User: What surface does this 70-residue minibinder cover on its target, the cobalamin biosynthesis protein CbiX from an unclassified Verrucomicrobiota organism?

Target sequence: MPAKKKTGVLLVTHGSKLKEANWSMFPIVRELRRRLGNDCIAPCFMELGRPDIPTAVQKLICRGCNHLFVHAFFLVPGKHLQNDIPSIVKEALKDHRGVSFEIGDAMFTDPGLTDLVEQRLSHLLAGDNAIG

Starting binder: SAEEEIEKYIDQLKQVFGPEVVKIIVSMYEKKKAKSKKAKGLNEKQYVAWALDVLEDIAVDVEEELKKNQ

Here is the predicted structure of the unmutated complex.
């Protein structure tokens, strides 16, 4: 019988030389796992941080995931993001023919992002304490 | 190797928490490793994935505890 679909989530960030910035991702992921009731969410970095994408893919496979939803946890896509992430994930899955993946939409297309930014800026602009 | 990848993650933690806090994190990791039947049956890639997951979980717990004491 075909295996029941089990989706794991790769939360991909670009990575930074500033390790505190990279670290900020991990409490966010713990909170996401808690809120969504789903332990199959793995953070990873394209570069400059650990775990890397192949390691996070392996983690989700070990948890029995047979479909990976790839979410880029940064604002805008670029050509490297649109090409590099799919290529890295495909290579990491080369020995796991029963596992598929899909790439989620970039965050900047979500109207909720604009709402968040508006909320953060509303007090500043209403007060208009120009420093210049 | 597996041990090199795990050490790279530990080095990342040292840059965030400093060496003294990381000694605590590694001590807790080693205790979990010694108790784990699952870790003993893993191939190299699986073992790295398991180890980093355990280290991440411990490190987040330790960070939360440090914030309570400040």
């Amino acid at each position: 019988m075909p295996a029941k679909k089990k989706t794991g989530v790769l939360l991909v960030t670009h990575g930074s030389k500033l390790k505190e910035a990279n670290w900020s991702m991990f409490p966010i992921v713990r909170e996401l796992r808690r809120r969504l009731g789903n332990d199959c969410i793995a953070p990873c970095f394209m570069e400059l941080g650990r775990p890397d994408i192949p390691t996070a893919v392996q983690k989700l496979i070990c948890r029995g995931c047979n479909h990976l939803f790839v979410h880029a946890f940064f604002l805008v896509p670029g050509k490297h993001l649109q090409n590099d992430i799919p290529s890295i994930v495909k290579e990491a899955l080369k020995d796991h023919r029963g596992v598929s993946f899909e790439i989620g939409d970039a965050m900047f297309t979500d109207p909720g992002l604009t709402d968040l930014v508006e909320q953060r800026l509303s007090h500043l602009l209403a007060g208009d304490n120009a420093i210049g | 190797s597996a041990e090199e990848e795990i050490e790279k993650y530990i080095d990342q933690l040292k840059q965030v928490f400093g060496p003294e806090v990381v000694k605590i994190i590694v001590s807790m990791y080693e205790k979990k490793k010694a108790k784990s039947k699952k870790a003993k049956g893993l191939n190299e890639k699986q073992y790295v994935a398991w180890a980093l997951d355990v280290l991440e979980d411990i490190a987040v717990d330790v960070e939360e505890e440090l914030k309570k004491n400040q």

Reply: Binder helices 1 and 4 cover the target's helical Trp23 and Phe26, its loop residues Arg50 and Pro51, and a basic rim of Lys19, Arg30, Arg33, Lys59 and Arg63. All structures here, and the binding verdicts drawn from them, are computed rather than measured. Each candidate is compared with the parent sequence, the best binder so far.

User: What does p.Asp57Asn do in helix 4?

Reply: It is predicted to strengthen binding and enters the parent sequence. Position 57 gives up a salt bridge to the target's Arg30 but keeps its backbone hydrogen bond there. The binder's Asp61 and Glu64 already pair with that arginine, so a third acid may be dispensable, though the contacts do not explain the gain.

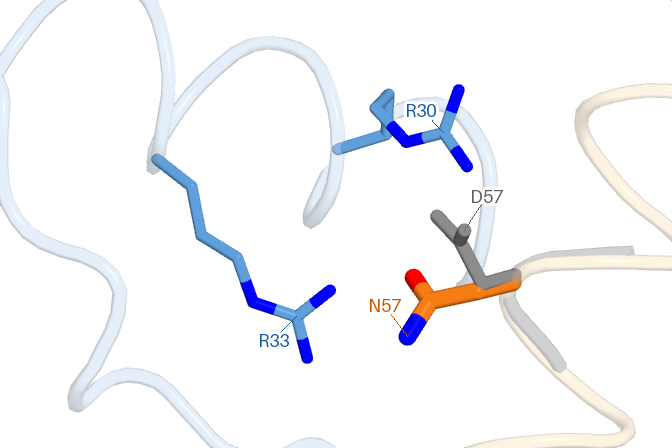
Binder change p.Asp57Asn beside Arg30 and Arg33, with the old side chain gray, the new one orange and target residues blue. Dashes in these pictures mark polar contacts in a single prediction; the text follows the consensus of the predictions, so the two can differ.

User: How about p.Gln15Glu with p.Glu56Lys?

Reply: The pair is predicted to weaken binding sharply and is dropped. No reliable pose emerges, so the new contacts are unknown. In the parent sequence, Gln15 touches the target's Lys19, while Glu56 lies against its Phe26 and pairs with Arg33. Lysine at 56 could turn that attraction into repulsion.

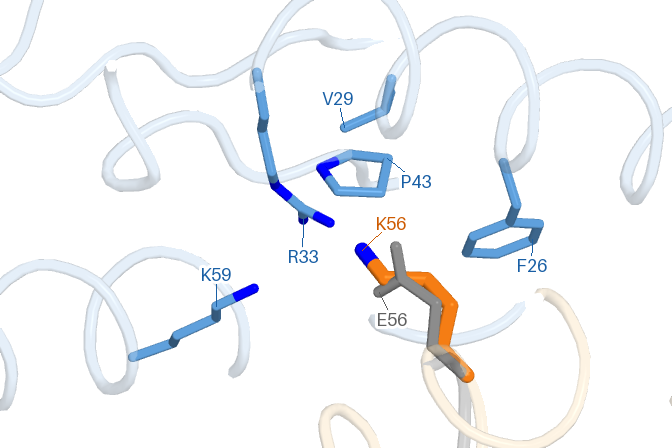
Change p.Glu56Lys, laid onto the earlier pose, near target Phe26, Arg33 and Lys59.

User: And p.Tyr9Val with p.Gln15Glu?

Reply: This candidate is predicted to weaken binding, so the parent sequence stands. In helix 1, Tyr9 rests on the target's Arg50, which the shorter valine hardly reaches, while Glu15 still meets Lys19. Helix 4 also loses contact with target Pro51 and, through Ala49, Gln58.

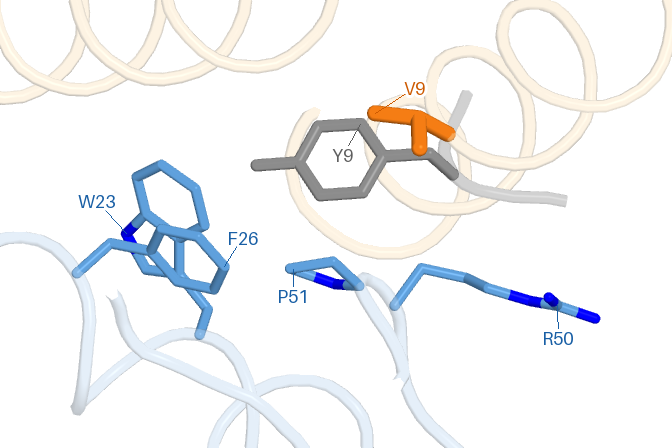
Change p.Tyr9Val near target Trp23, Phe26, Arg50 and Pro51.

User: What happens with p.Ala49Leu and p.Glu63Leu?

Reply: They are predicted to weaken binding greatly and are discarded. The complex is too uncertain to read new contacts from. Leucine might crowd the spot where Ala49 meets the target's Gln58 and Lys59, and it cannot reproduce Glu63's hydrogen bond to target Trp23. Either could matter.

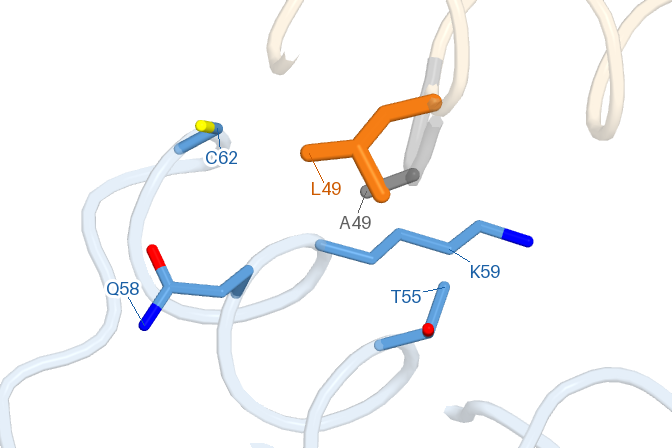
Change p.Ala49Leu near target Thr55, Gln58, Lys59 and Cys62.

User: What about p.Tyr9Gln alone?

Reply: Glutamine is predicted to weaken binding, and Tyr9 stays. It still lies against the target's Arg50, but the same helix 4 contacts with Pro51 and Gln58 vanish as with valine. An aromatic ring here may help seat both helices.

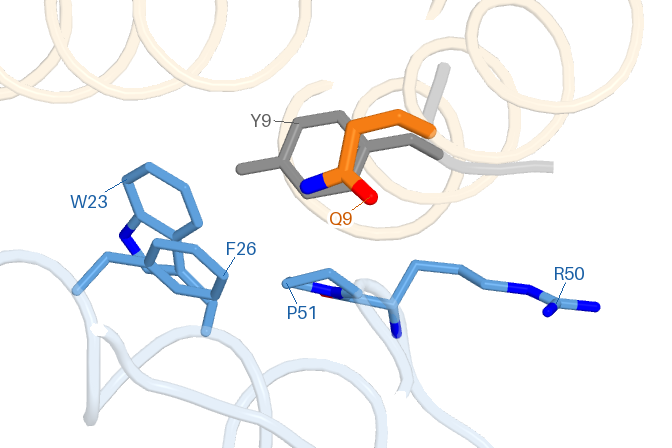
Change p.Tyr9Gln near target Trp23, Phe26, Arg50 and Pro51.

User: How do p.Lys8Gly, p.Gln15Glu and p.Leu52Tyr fare?

Reply: Together they are predicted to strengthen binding, and all join the parent sequence. Gly8 removes a positive charge beside the target's Arg50, and Glu15 puts a negative one against its Lys19. Where Leu52 touches only target Pro51, tyrosine also reaches Arg50 and Lys59. Binder Tyr9 and Val60 gain target Phe26 and Pro27, respectively. Less repulsion and broader packing are both plausible causes.

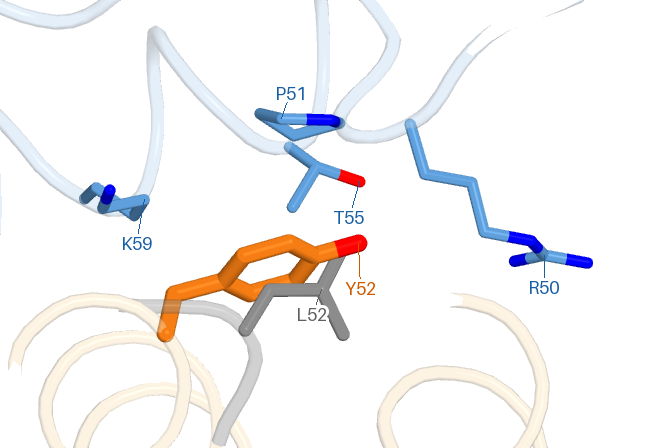
Change p.Leu52Tyr among target Arg50, Pro51, Thr55 and Lys59.

User: What does p.Gln12Thr do?

Reply: It is predicted to weaken binding and is set aside. Gln12 lies along the target's Arg50 and hydrogen bonds to its backbone, whereas threonine touches Lys19 instead. The shorter side chain probably cannot reach the loop.

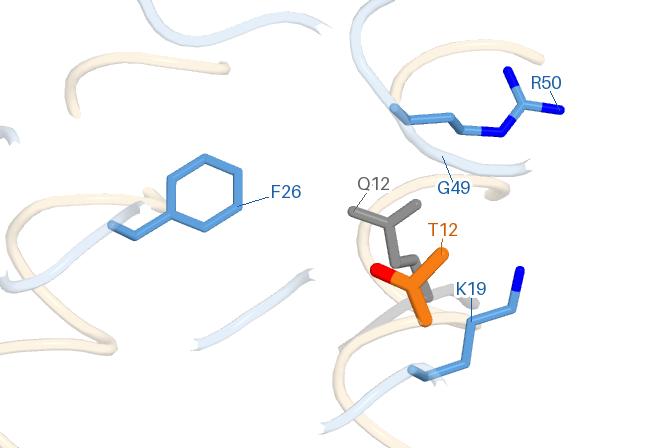
Change p.Gln12Thr near target Lys19, Phe26, Gly49 and Arg50.

User: And p.Val60Leu with p.Asp61Trp?

Reply: The combination is predicted to weaken binding, so neither is kept. Leucine retains valine's contacts with the target's Trp23, Phe26, Pro27 and Arg30. Tryptophan only grazes Arg30, forfeiting Asp61's salt bridge, and binder Asn57 loses its backbone hydrogen bond there. The reduced hold on Arg30 is the likelier cost.

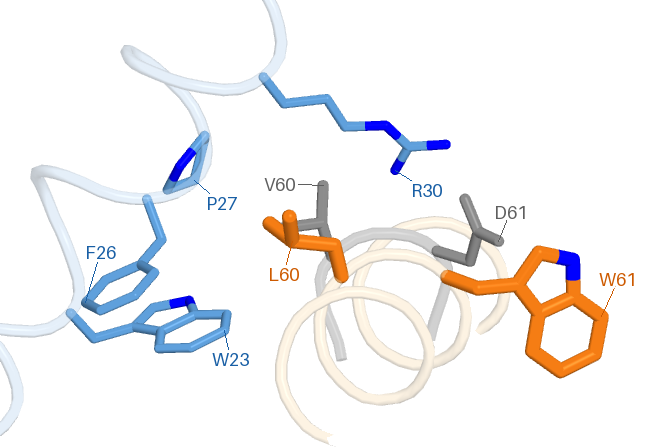
Changes p.Val60Leu and p.Asp61Trp near target Trp23, Phe26, Pro27 and Arg30.

User: What follows from p.Gly8Glu, p.Tyr52Leu and p.Asn57Gln?

Reply: These are predicted to weaken binding severely, leaving the parent sequence intact. Glu8 gains a salt bridge to the target's Arg50, but Leu52 retreats to Pro51 alone, and Gln57 loses asparagine's hydrogen bonds to Arg30. One new charge pair apparently cannot offset those losses.

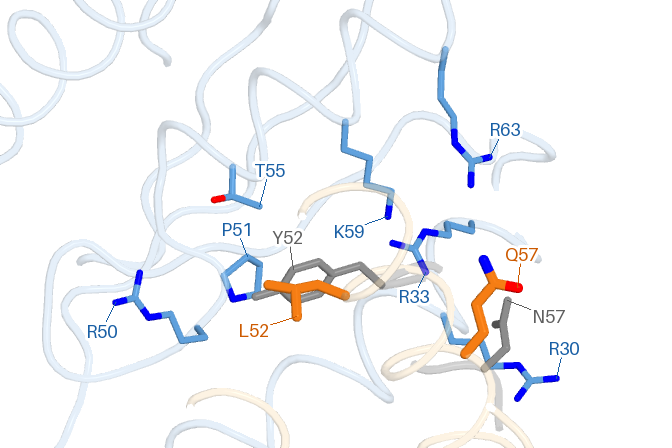
Changes p.Tyr52Leu and p.Asn57Gln near target Arg30, Arg50, Pro51 and Lys59.

User: How about p.Tyr9Phe with p.Val60Leu?

Reply: This pair is predicted to strengthen binding and is carried forward. Phe9 keeps tyrosine's contacts with the target's Phe26 and Arg50, so the hydroxyl seems unnecessary. Leu60 covers the same patch as valine and adds a backbone hydrogen bond to target Arg30, while Asn57 loses its own. A snugger nonpolar fit may help, though neither change is tested alone.

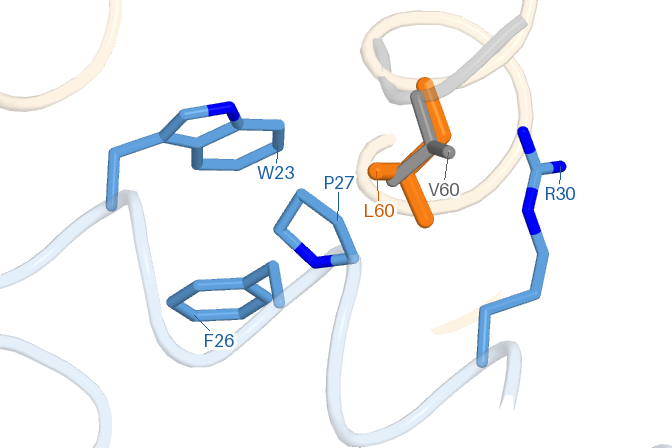
Change p.Val60Leu beside target Trp23, Phe26, Pro27 and Arg30.

User: What does p.Gln46Tyr do?

Reply: Predicted binding is essentially unchanged, and Gln46 stays. Both side chains touch the target's Cys62, and the ring finds no additional partner.

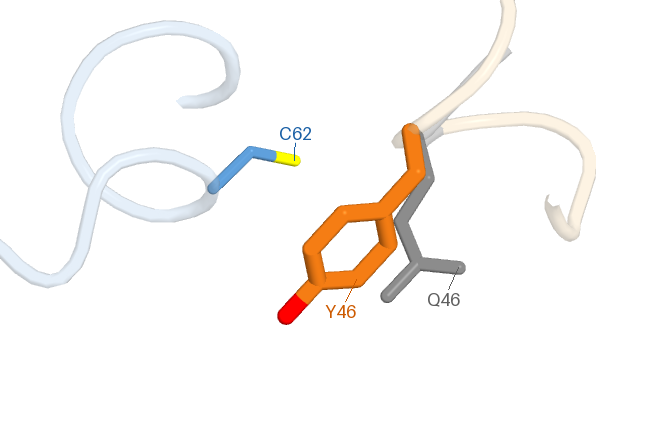
Change p.Gln46Tyr beside target Cys62.

User: And p.Glu15Gln, p.Tyr52Leu and p.Leu60Met together?

Reply: The trio is predicted to weaken binding and is not adopted. Gln15 still touches the target's Lys19. Tyr52 now spans target Arg50, Pro51, Thr55 and Lys59, whereas leucine merely brushes Pro51 and Thr55. Met60 loses Pro27 and the backbone hydrogen bond to Arg30. Thinner packing may outweigh the salt bridges that binder Asp53 and Glu56 gain with Lys59.

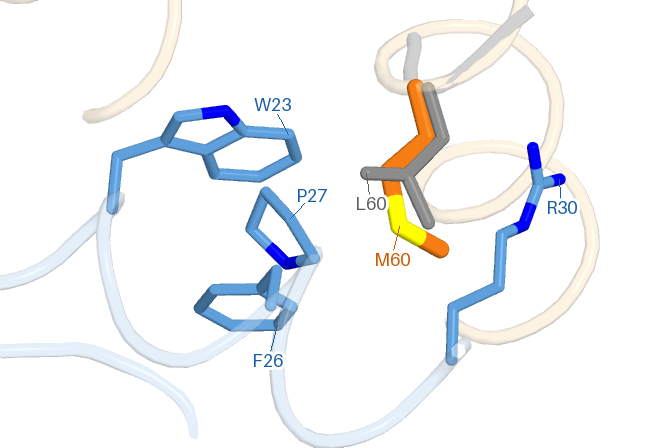
Change p.Leu60Met near target Trp23, Phe26, Pro27 and Arg30.

User: What about p.Asp53Pro?

Reply: It leaves predicted binding about level, so Asp53 remains. Proline gives up the salt bridge to the target's Arg63 and scarcely touches Arg33 or Arg63. That bridge seems expendable, although the contacts do not show why proline, usually disruptive in a helix, is tolerated.

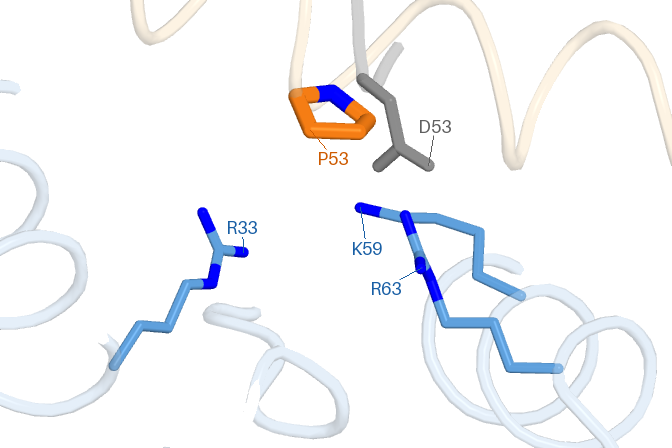
Change p.Asp53Pro near target Arg33, Lys59 and Arg63.

User: How do p.Glu5Gln, p.Lys45Leu and p.Glu56Asp fare?

Reply: They are predicted to weaken binding markedly, and none is retained. Gln5 loses the salt bridge to the target's Arg50, and Leu45 has little of lysine's contact with Gln58. Asp56 still touches target Phe26 but no longer pairs with Arg33, suggesting that length matters as well as charge. The individual costs cannot be separated.

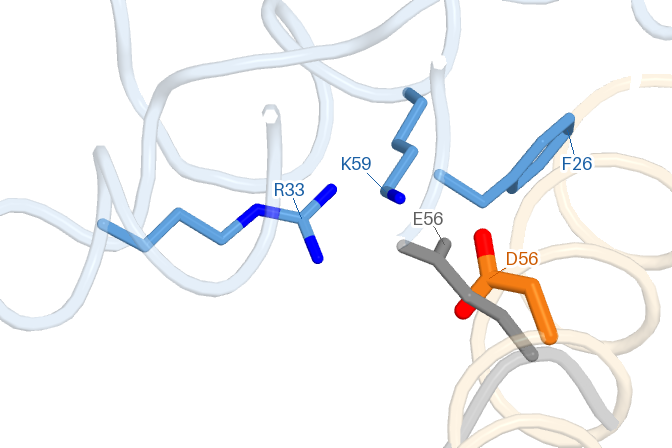
Change p.Glu56Asp near target Phe26, Arg33 and Lys59.

User: What happens with p.Gln12Tyr, p.Asp53Tyr and p.Asn57Glu?

Reply: This candidate is predicted to weaken binding substantially and is dropped. Tyr12 leaves the target's Gly49 and Arg50 for Lys19, Asn22 and Trp23. Tyr53 trades a salt bridge for packing against target Lys59 and Arg63, and Glu57 pairs with Arg30 and Arg33. Losing the loop hydrogen bond may contribute, but with so much gained, the contacts do not explain the size of the decline.

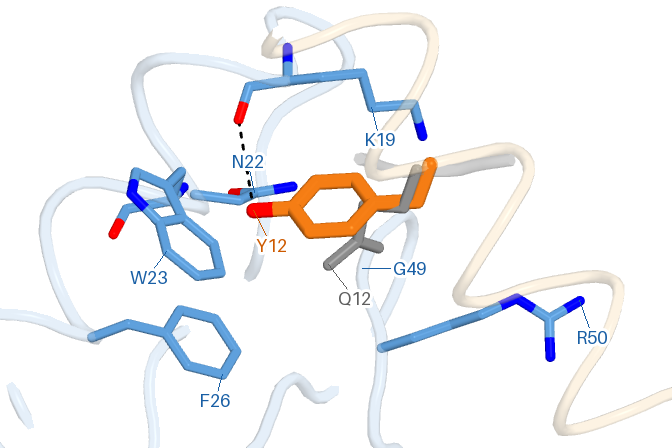
Change p.Gln12Tyr near target Lys19, Asn22, Trp23, Gly49 and Arg50.

User: And p.Glu5Met with p.Gln12Ala?

Reply: These are predicted to weaken binding, so the parent sequence holds. Met5 cannot form glutamate's salt bridge to the target's Arg50, and Ala12 touches Lys19 rather than the loop. Helix 1 thus loses two polar links to one residue, a plausible cause.

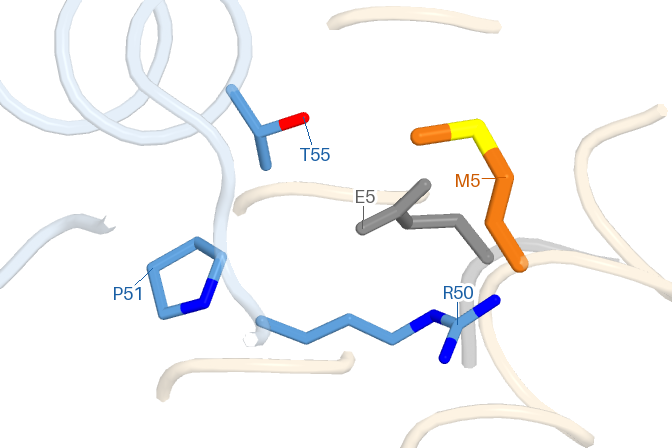
Change p.Glu5Met near target Arg50, Pro51 and Thr55.

User: What about p.Gln12Asn with p.Val16Asp?

Reply: The two are predicted to weaken binding and are left out. Asparagine, one carbon shorter than glutamine, hardly reaches the target's Gly49 and Arg50. Asp16 hydrogen bonds to the backbone of target Glu20 but loses valine's contact with Lys19, and its charge may sit poorly against Trp23.

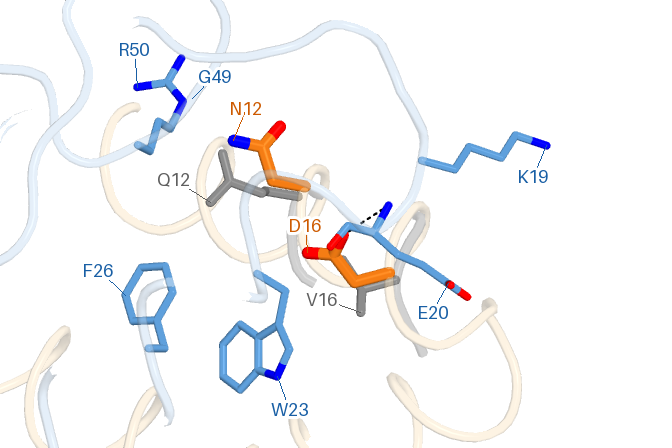
Changes p.Gln12Asn and p.Val16Asp near target Lys19, Glu20, Trp23 and Arg50.

User: How do p.Glu15Gln and p.Leu60Met fare as a pair?

Reply: Predicted binding hardly shifts, and the parent sequence stays. Gln15 keeps the contact with target Lys19, and Met60 covers Trp23, Phe26, Pro27 and Arg30, though without the backbone hydrogen bond. The earlier candidate that also carries p.Tyr52Leu fares worse, which points to Tyr52 as the difference.

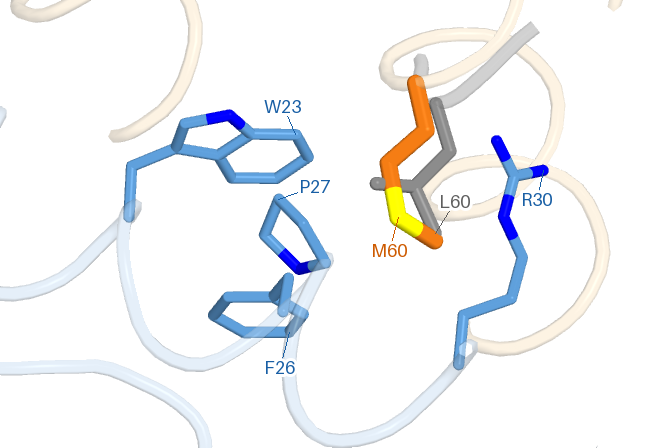
Change p.Leu60Met against target Trp23, Phe26, Pro27 and Arg30.

User: Which design is best overall?

Reply: It carries p.Lys8Gly, p.Tyr9Phe, p.Gln15Glu, p.Leu52Tyr, p.Asp57Asn and p.Val60Leu. Its modelled interface is confident, and it is predicted to bind far more strongly than the starting binder.

Final binder: SAEEEIEGFIDQLKEVFGPEVVKIIVSMYEKKKAKSKKAKGLNEKQYVAWAYDVLENIALDVEEELKKNQ

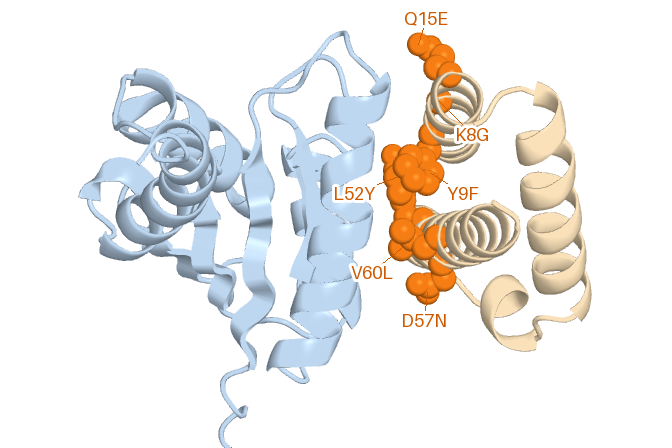
The final complex, with the target pale blue, the binder pale orange and side chains that differ from the start as orange spheres.

User: So what does this target want from a binder?

Reply: The predictions favor a nonpolar center, with binder Leu13, Val16, Phe17, Ala59 and leucine or methionine at 60 around the target's Trp23. Against the target's Arg50 loop, they favor an aromatic ring at 9, tyrosine at 52 and glutamine at 12, whose length and hydrogen bonding no tested replacement reproduces there.

Around the rim, they favor keeping binder Glu5 for target Arg50, Glu56 for Arg33, Asp61 and Glu64 for Arg30, and Glu63 for Trp23, although this rests on combined changes or contacts alone. Positions 15, 46 and 53 appear more forgiving.

They argue against losing the ring at 9 or 52, replacing Gln12, or shortening or reversing the acid at 56, and more tentatively against bulk at 49 or charge at 16. Extra salt bridges are no guarantee on this basic surface, where neutral Asn57 is predicted to bind better than aspartate.